# Side-chain swaps in a nanobody against NifQ

The starting design was a nanobody (VHH) that sat against a largely helical surface of the bacterial nitrogen fixation protein NifQ.

Target sequence: MSALHLSRPLLNAEQVWLASSHGLPNDRWLARMLASQRFGHSALPDGLGLTPADFEVLLQRHFPGLGQAPGAVLPAASHRRDDCQALEQLLLSHRAGNDPSETWMASILAHGCLGGDHLWYDLGLWSRDDLSALLASNFPALAEQNRFNMKWKKFLYRLLCAGRYCRSPSCQDCIEFSECFGPES

Starting nanobody: ELQLVESGGGLVQAGGSLTVSCAASGFTSSIMAMGWSRQAPGKERELVAMISSIGGVIYADTVEGRFTISRDNAKNTLYLQMNSLKPEDTAMYYCVAVIFRLGPITVLYSEYWGQGTQVTVSG

Predicted complex (target, then binder):
């Protein structure tokens, strides 16, 4: 049973997203992430961390019929992408290859890894089981490698450093490394 | 301003049928989904049914198979056909319209609610 206390408006928002979907891969997880982000129940930034162009394409593909607000889309300020890009590339190299939403999911998960809590919570999912199902669907090779249930952020950052995706001379130079690999207090 | 006006509520015997409707007026161009929520005395509001602009539908488990939601886009009118009514279906039924709009790198969410129409199931 999930430990997350879900409010009625959050549940309604997820249901509206699902009613607006075509049953494509990842629709359920995207609906939860969008609803959770809307109500501040995740660590994901606006647009789930995607560029405005990619976010618009995601919404058009998975949730067609969405109304368009008049006016220009303002560019999001970007402050740190090198660590996020390395995590994204690690995830992309292990994608199932079954659906283009896997590429957006890689970016979203990478941004969730920048949060300070369990990955499923920072993504705005409702349980670790949600995250495990998402990873088994999108990145099955990673799900198999983590069959002993290491914390997902710890597992991903460990692979990033061991797999030579980290471009830093030391993993200790990465500001996000301390938050994920530092001593447990 | 988007306005939602429900009608068709009333008293009906258990096992009977009733259709409630909701007329939408005002600007409607950004409505992503419309639906019905109900509130029985002393209980929380619960979603009954929702239909999206592309025709996707969701029903609460308690009404699935008995209720049918539909929308007439030409008239901007939402319907809920309620069959095999039970006393537990007694509630104020609210029309709800949901507007999602793409803002700068985010989605803006708004709900609009009607005043409700009472459905009472006796017996």
């Amino acid at each position: 049973m999930s430990a997350l206390h879900l409010s009625r408006p959050l549940l309604n928002a997820e249901q509206v997203w699902l009613a607006s979907s075509h049953g494509l891969p990842n629709d359920r997880w995207l609906a939860r992430m969008l609803a959770s982000q809307r109500f501040g129940h995740s660590a994901l930034p606006d647009g789930l961390g995607l560029t405005p162009a990619d976010f618009e394409v995601l919404l058009q593909r998975h949730f067609p019929g969405l109304g368009q607000a008049p006016g220009a889309v303002l560019p999001a300020a970007s402050h740190r992408r090198d660590d996020c890009q390395a995590l994204e590339q690690l995830l992309l190299s292990h994608r199932a290859g079954n659906d283009p939403s896997e590429t957006w999911m890689a970016s979203i998960l990478a941004h969730g890894c920048l949060g300070g809590d369990h990955l499923w919570y920072d993504l705005g999912l409702w349980s670790r089981d949600d995250l495990s199902a998402l990873l088994a669907s999108n990145f099955p090779a990673l799900a198999e490698q983590n069959r002993f249930n290491m914390k997902w952020k710890k597992f991903l950052y460990r692979l990033l450093c061991a797999g030579r995706y980290c471009r830093s001379p030391s993993c200790q130079d990465c500001i996000e490394f301390s938050e994920c690999f530092g001593p447990e207090s | 301003e988007l306005q939602l006006v429900e009608s068709g509520g009333g008293l009906v015997q258990a096992g009977g049928s009733l259709t409630v409707s909701c007329a939408a007026s005002g600007f409607t161009s950004s409505i992503m989904a419309m639906g019905w929520s109900r509130q029985a005395p002393g209980k929380e509001r619960e979603l009954v049914a929702m239909i999206s602009s592309i025709g996707g539908v969701i029903y609460a488990d308690t009404v699935e198979g008995r209720f049918t939601i539909s929308r007439d886009n030409a008239k901007n009118t939402l319907y809920l056909q309620m069959n095999s009514l039970k006393p537990e279906d007694t509630a104020m039924y609210y029309c709800v319209a949901v507007i999602f709009r793409l803002g700068p790198i985010t989605v803006l969410y708004s709900e609009y609610w009607g005043q409700g129409t009472q459905v009472t199931v006796s017996g």

Numbering runs sequentially along each chain, without an antibody scheme. All structures and outcomes here are model predictions, untested by experiment.

In CDR1, M32 lay against target W17 and L66. In CDR2, M50 touched target V16, S52 hydrogen-bonded to the backbone of target A19, I54 met target S20 and P64, and I58 covered target Q15 and A19.

In CDR3, F100, L102 and V107 shared a hydrophobic patch formed by target V16, W17, F55 and L66. Binder I105 and T106 lay beside target D46, and binder Y109 leaned on target R38. This design was the first baseline, meaning the best design so far, from which each variant was made and against which it was judged.

## I58->E + I105->V

Predicted affinity fell with I58->E + I105->V. The first swap put a charge where isoleucine had covered target Q15 and A19, and the second shortened a side chain resting on target D46. The variant could not be placed reliably, so lost nonpolar contact is only a possible cause.

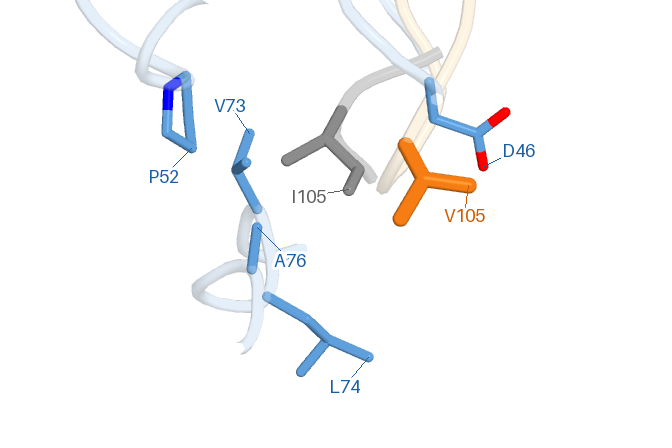
I105->V overlaid on the baseline pose, with the old side chain in gray, the new one in orange and target residues, including D46 and P52, in blue. Here and below, any dashes link polar atoms that lie close in one sampled model; a bond that most other predictions lack is treated as absent in the text.

## G56->A + V107->I

The calculation disfavored G56->A + V107->I. Binder G56 had only grazed target A19, whereas V107 had fitted against target W17 and F55. Each swap added a single carbon, which can be enough to crowd a snug site, but no dependable structure showed whether that happened.

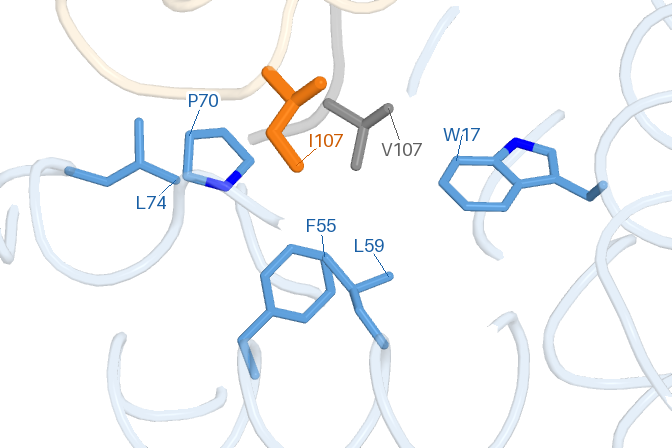
V107->I among target W17, F55 and L59.

## G56->M + F100->I

G56->M + F100->I was predicted to be roughly neutral, and the baseline was kept. The ring of binder F100 had contacted target V16, W17 and L66. Isoleucine may have supplied enough hydrophobic surface to replace it, or methionine near target A19 may have offset a loss. The pose was too uncertain to tell.

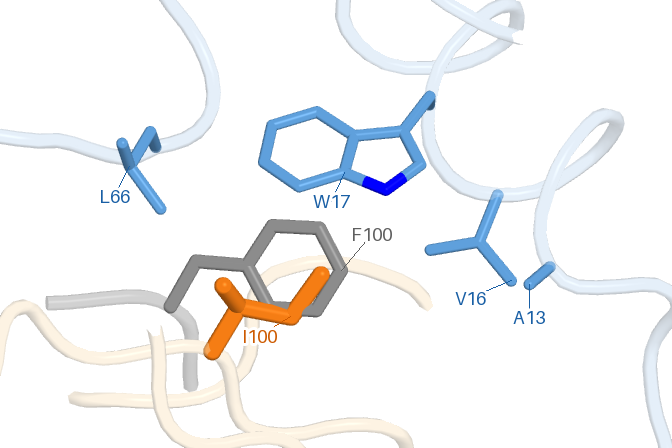
F100->I beside target V16, W17 and L66.

## L102->Y + Y109->F

Predicted binding was weaker for L102->Y + Y109->F. A bulky ring replaced the leucine that had touched target F55 and E56, while the ring next to target R38 lost its hydroxyl. The new contacts were unresolved, and this pair alone could not show which swap mattered.

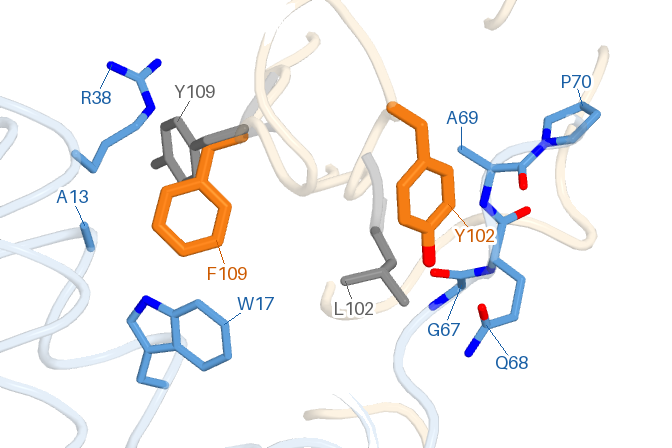
L102->Y + Y109->F overlaid on the baseline pose, with target W17, R38, A69 and P70.

## S52->V + I54->V

Together, S52->V + I54->V were predicted to be deleterious. Valine lacks the hydroxyl with which binder S52 could bond to the backbone of target A19, and at position 54 it offered less reach toward target S20 and P64. Either loss might have mattered, although no trustworthy pose emerged.

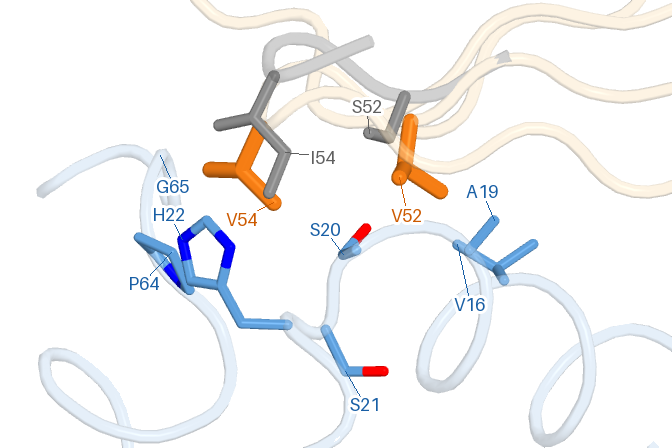
S52->V + I54->V overlaid on the baseline pose, near target A19, S20 and P64.

## L102->N

The single swap L102->N lowered predicted affinity. Asparagine is close to leucine in size, but its polar amide is costly to bury without hydrogen-bond partners. It plausibly made a poor neighbor for target F55, though its own position was uncertain.

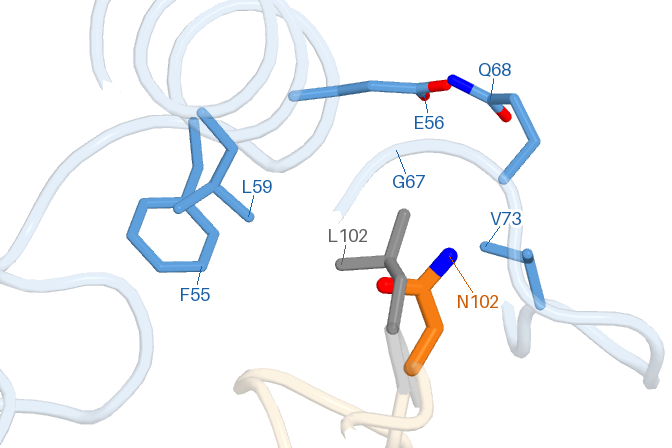
L102->N with target F55, E56 and L59.

## I58->S

I58->S was disfavored by the calculation. Serine removed most of the hydrocarbon that had lain over target Q15 and A19. The model found no convincing placement for this variant, so there was no evidence that the hydroxyl gained anything in return.

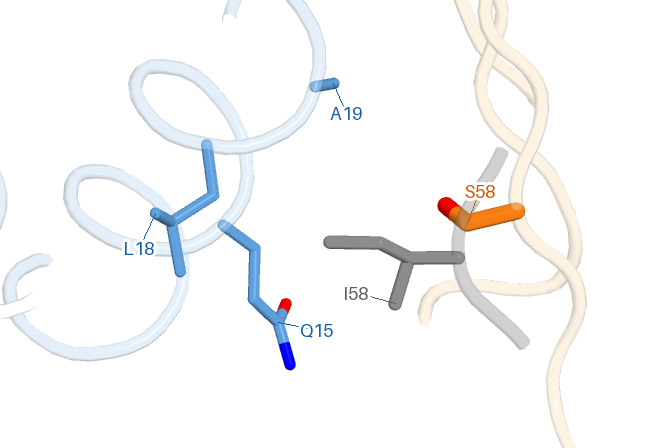
I58->S next to target Q15, L18 and A19.

## S52->M

With S52->M, predicted binding weakened. The small serine had sat close enough to target A19 to bond with its backbone. Methionine needs more room and cannot donate a side-chain hydrogen bond, a likely explanation that the poorly defined complex could not confirm.

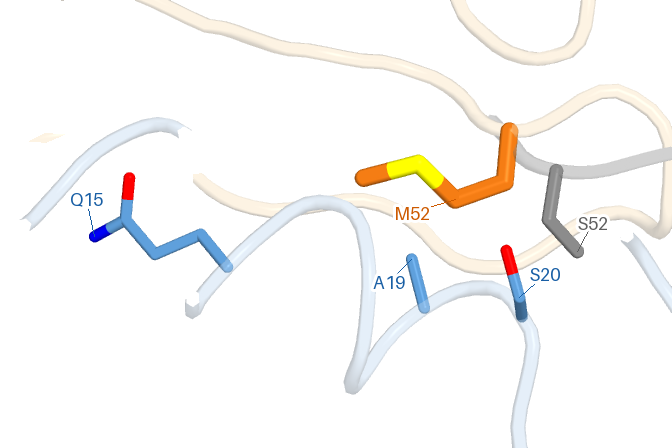
S52->M near target Q15, A19 and S20.

## L102->Y

On its own, L102->Y was predicted to be deleterious. Tyrosine therefore did not need the earlier accompanying swap at binder position 109 to do harm. Its large, rigid ring may have fitted badly where leucine had met target F55 and E56, but the geometry remained unsettled.

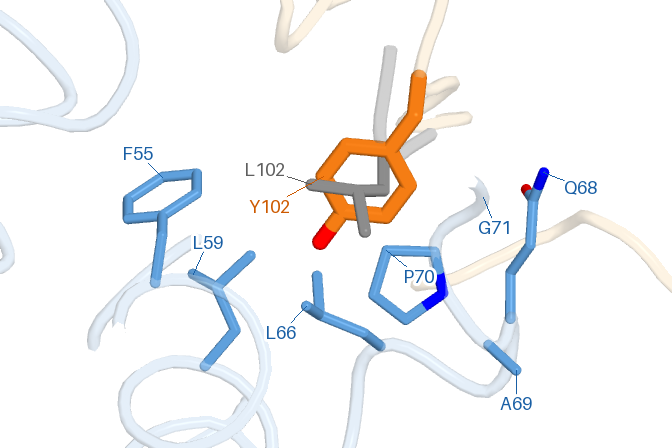
L102->Y among target F55, L59, L66 and P70.

## M32->Q + S52->Q

Predicted affinity dropped after M32->Q + S52->Q. One glutamine brought a polar group to the contact with target W17 and L66, and the other lengthened the side chain beside target A19. No reliable contacts were available, though the result was consistent with limited room at binder position 52.

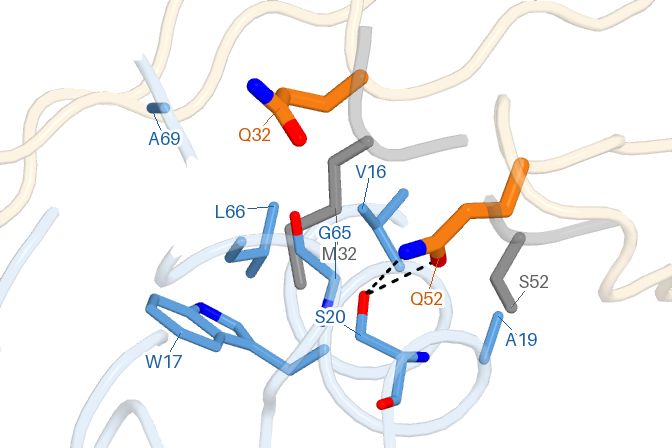
M32->Q + S52->Q with target W17, A19, S20 and L66.

## V98->F + Y109->E

The pair V98->F + Y109->E was disfavored in the calculation. Binder V98 had only brushed target V16, and phenylalanine added considerable bulk there. Glutamate might in principle have paired with target R38, but it gave up the ring that had rested on that arginine. Without a credible pose, neither effect could be singled out.

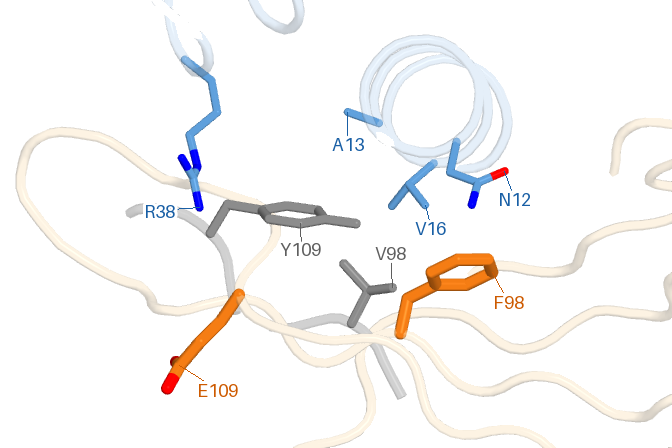
V98->F + Y109->E beside target N12, A13, V16 and R38.

## L102->F + I105->Y

L102->F + I105->Y gave weaker predicted binding. Aromatic rings replaced the branched side chains that had met target F55, E56 and D46. Binder I105 had also shared a backbone hydrogen bond with target G47, which extra bulk might have disturbed, although the model could not seat the loop with confidence.

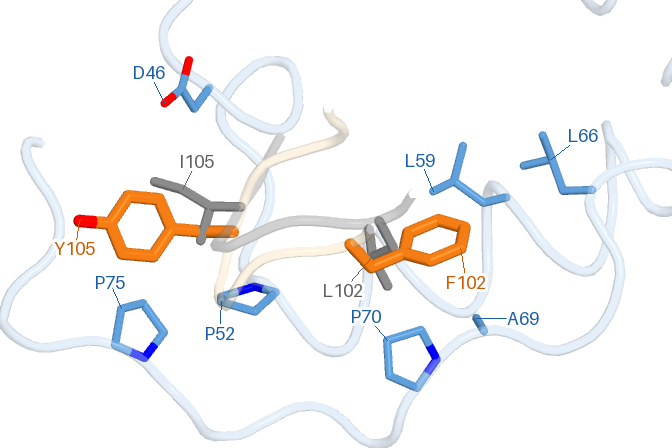
L102->F + I105->Y with target D46, P52, L66 and P70.

## I54->R + L102->R

The prediction for I54->R + L102->R was deleterious, leaving the starting design as the baseline. Both swaps put long, charged side chains at largely nonpolar contacts, near target P64 and F55 respectively. The cost of stripping water from those charges is a reasonable guess at the cause, since the arrangement itself was undetermined.

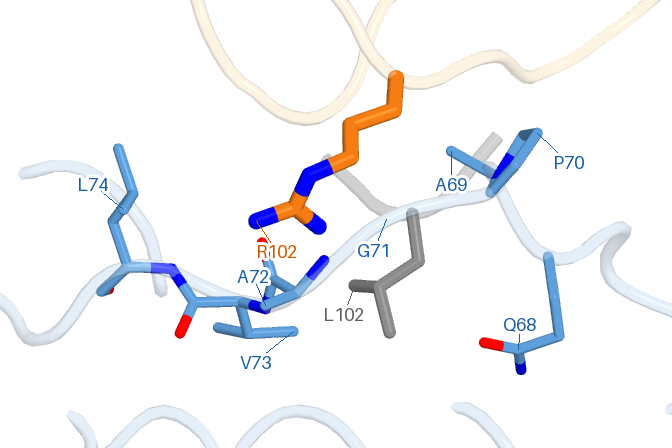
L102->R overlaid on the baseline pose, alongside target Q68 through L74.

## M32->N + I58->S

Predicted affinity rose sharply with M32->N + I58->S, and this variant became the baseline. Binder N32 exchanged methionine's packing against target W17 and L66 for a hydrogen bond to the L66 backbone. Binder S58 bonded to both the backbone and the side chain of target Q15 while still touching A19.

The nanobody also shifted, bringing its framework into play. Binder E44 and E46 met target R8, and binder R45 formed a backbone hydrogen bond with target N12. In exchange, binder M50, S52 and L102 lost their packing on target V16, A19 and F55, respectively.

I58->S alone had been disfavored, so the gain required M32->N. That swap was never tried alone, however, and the two may have cooperated, with serine finding its partners only in the shifted pose. A swap's value can depend on its company.

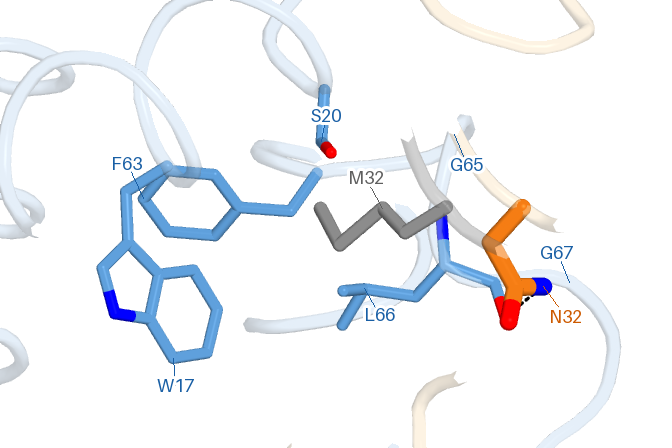
M32->N near target W17, G65 and L66.

## S58->L + Y109->W

Predicted binding was far weaker with S58->L + Y109->W, which was not carried forward. Leucine still touched target Q15 but lost serine's hydrogen bonds. Tryptophan kept contact with target V16 and R38 and reached A13, yet the backbone hydrogen bond between binder position 109 and target R38 disappeared.

The pose moved again. Binder I54 gained target H22, but binder R45 and L47 lost their backbone bonds with target N12, and binder E46 left target R8. The added hydrophobic bulk apparently could not repay the loss of these polar links.

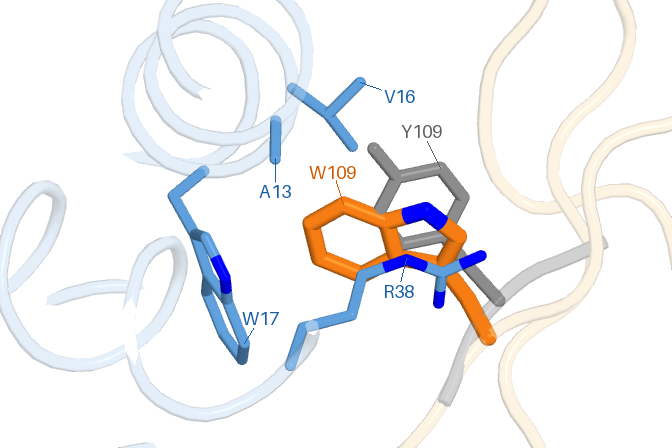
Y109->W among target A13, V16, W17 and R38.

## V57->I + L102->I

The calculation favored V57->I + L102->I, and both swaps entered the baseline. Binder position 57 made only glancing contact with target A19 before and after. Binder L102 had by now settled against target L66, A69 and P70, and isoleucine retained L66 and A69. These contacts did not explain the gain, and neither swap was tested separately.

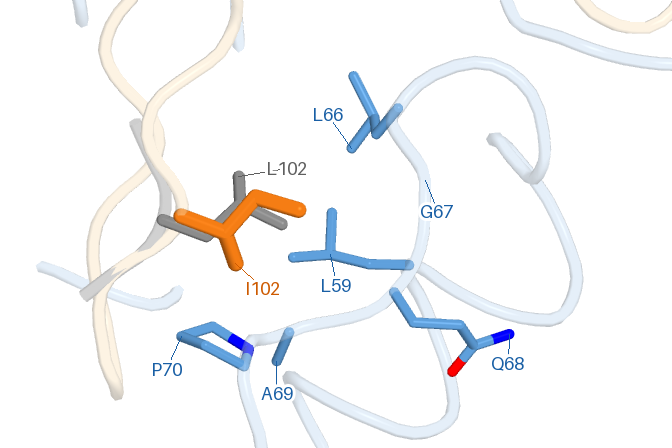
L102->I beside target L66, A69 and P70.

## I54->P + G56->D

Predicted affinity fell steeply for I54->P + G56->D, so the baseline stood. Binder I54 had rested on target P64 and G65, with G56 just within reach of target A19 and S21. Proline restricts the backbone, and aspartate adds charge while removing glycine's flexibility. CDR2 may thus have been distorted, though no reliable structure was obtained.

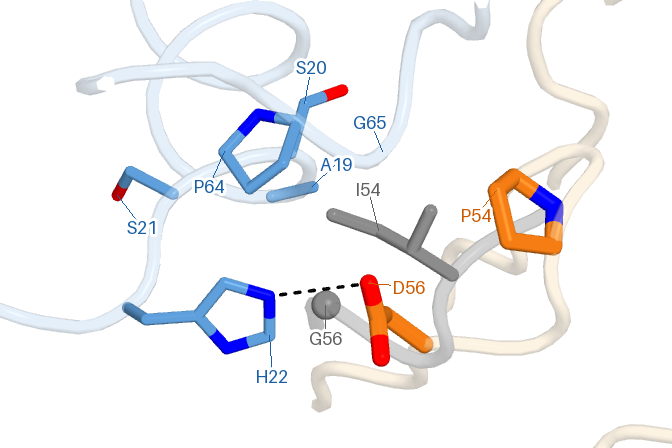
I54->P + G56->D with target A19, S21, P64 and G65.

## L108->D

L108->D was predicted to be beneficial and was kept. Leucine had made no lasting contact with the target, whereas aspartate formed a salt bridge with target R38. Binder F100 and Y109 also gained contact with target W17, while binder V98 lost target V16. The benefit belonged to this one swap, most plausibly through the new charge pair.

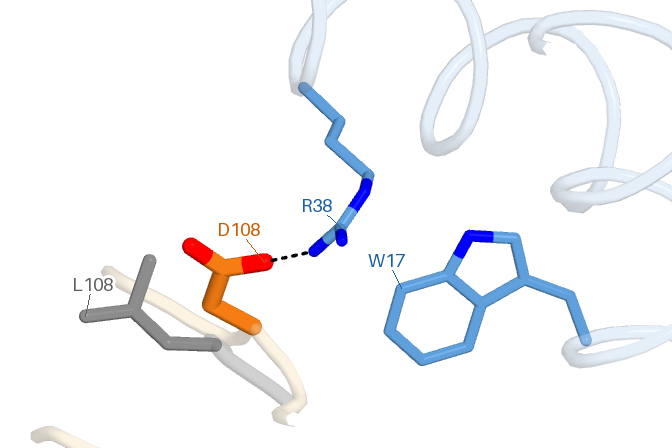
L108->D next to target W17 and R38.

## M32->N + V57->I + I58->S + L102->I + L108->D

The best design overall carried these five swaps. Its predicted binding was far stronger than that of the start, and its interface was modelled with confidence.

Final nanobody: ELQLVESGGGLVQAGGSLTVSCAASGFTSSINAMGWSRQAPGKERELVAMISSIGGISYADTVEGRFTISRDNAKNTLYLQMNSLKPEDTAMYYCVAVIFRIGPITVDYSEYWGQGTQVTVSG

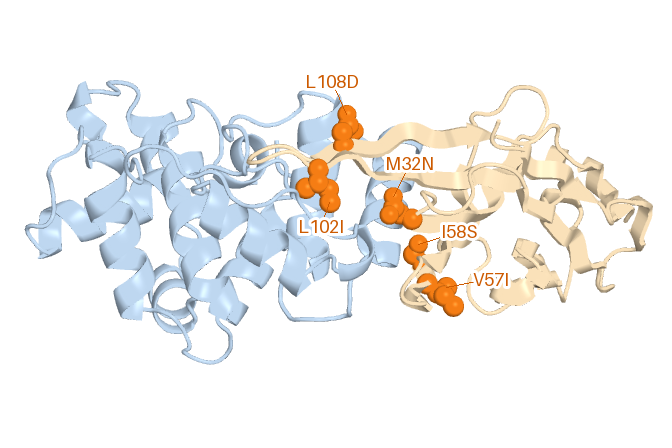
The whole final complex, with the target in pale blue, the binder in pale orange and the side chains that differ from the start as orange spheres.

## What the predictions favored against NifQ

The predictions favored a hydrophobic CDR3 center with polar anchors around it. Binder F100, I102 and V107 covered the patch around target W17, L59 and L66, and binder I105 paired backbone to backbone with target G47. Target R38 was held by an acid at binder position 108 and a tyrosine at 109.

Along the target helix running from R8 to S20, small hydrogen-bonding side chains suited the final pose. Binder S52 and S58 bonded to the backbone at target A19 and Q15, respectively. In the framework, E46 formed a salt bridge with target R8, and R45 and L47 made backbone hydrogen bonds with target N12. Serine at 58 was favored only alongside N32, although that asparagine's own bond was not among the final contacts.

The calculations argued against aromatic or polar residues at binder position 102 and larger residues at 52. With less certainty, because the swaps came in pairs, they also argued against replacing binder I54, I105 or Y109. The variants most strongly disfavored were those that traded hydrogen bonds for bulk at 58 and 109, or put proline and aspartate into CDR2 at 54 and 56.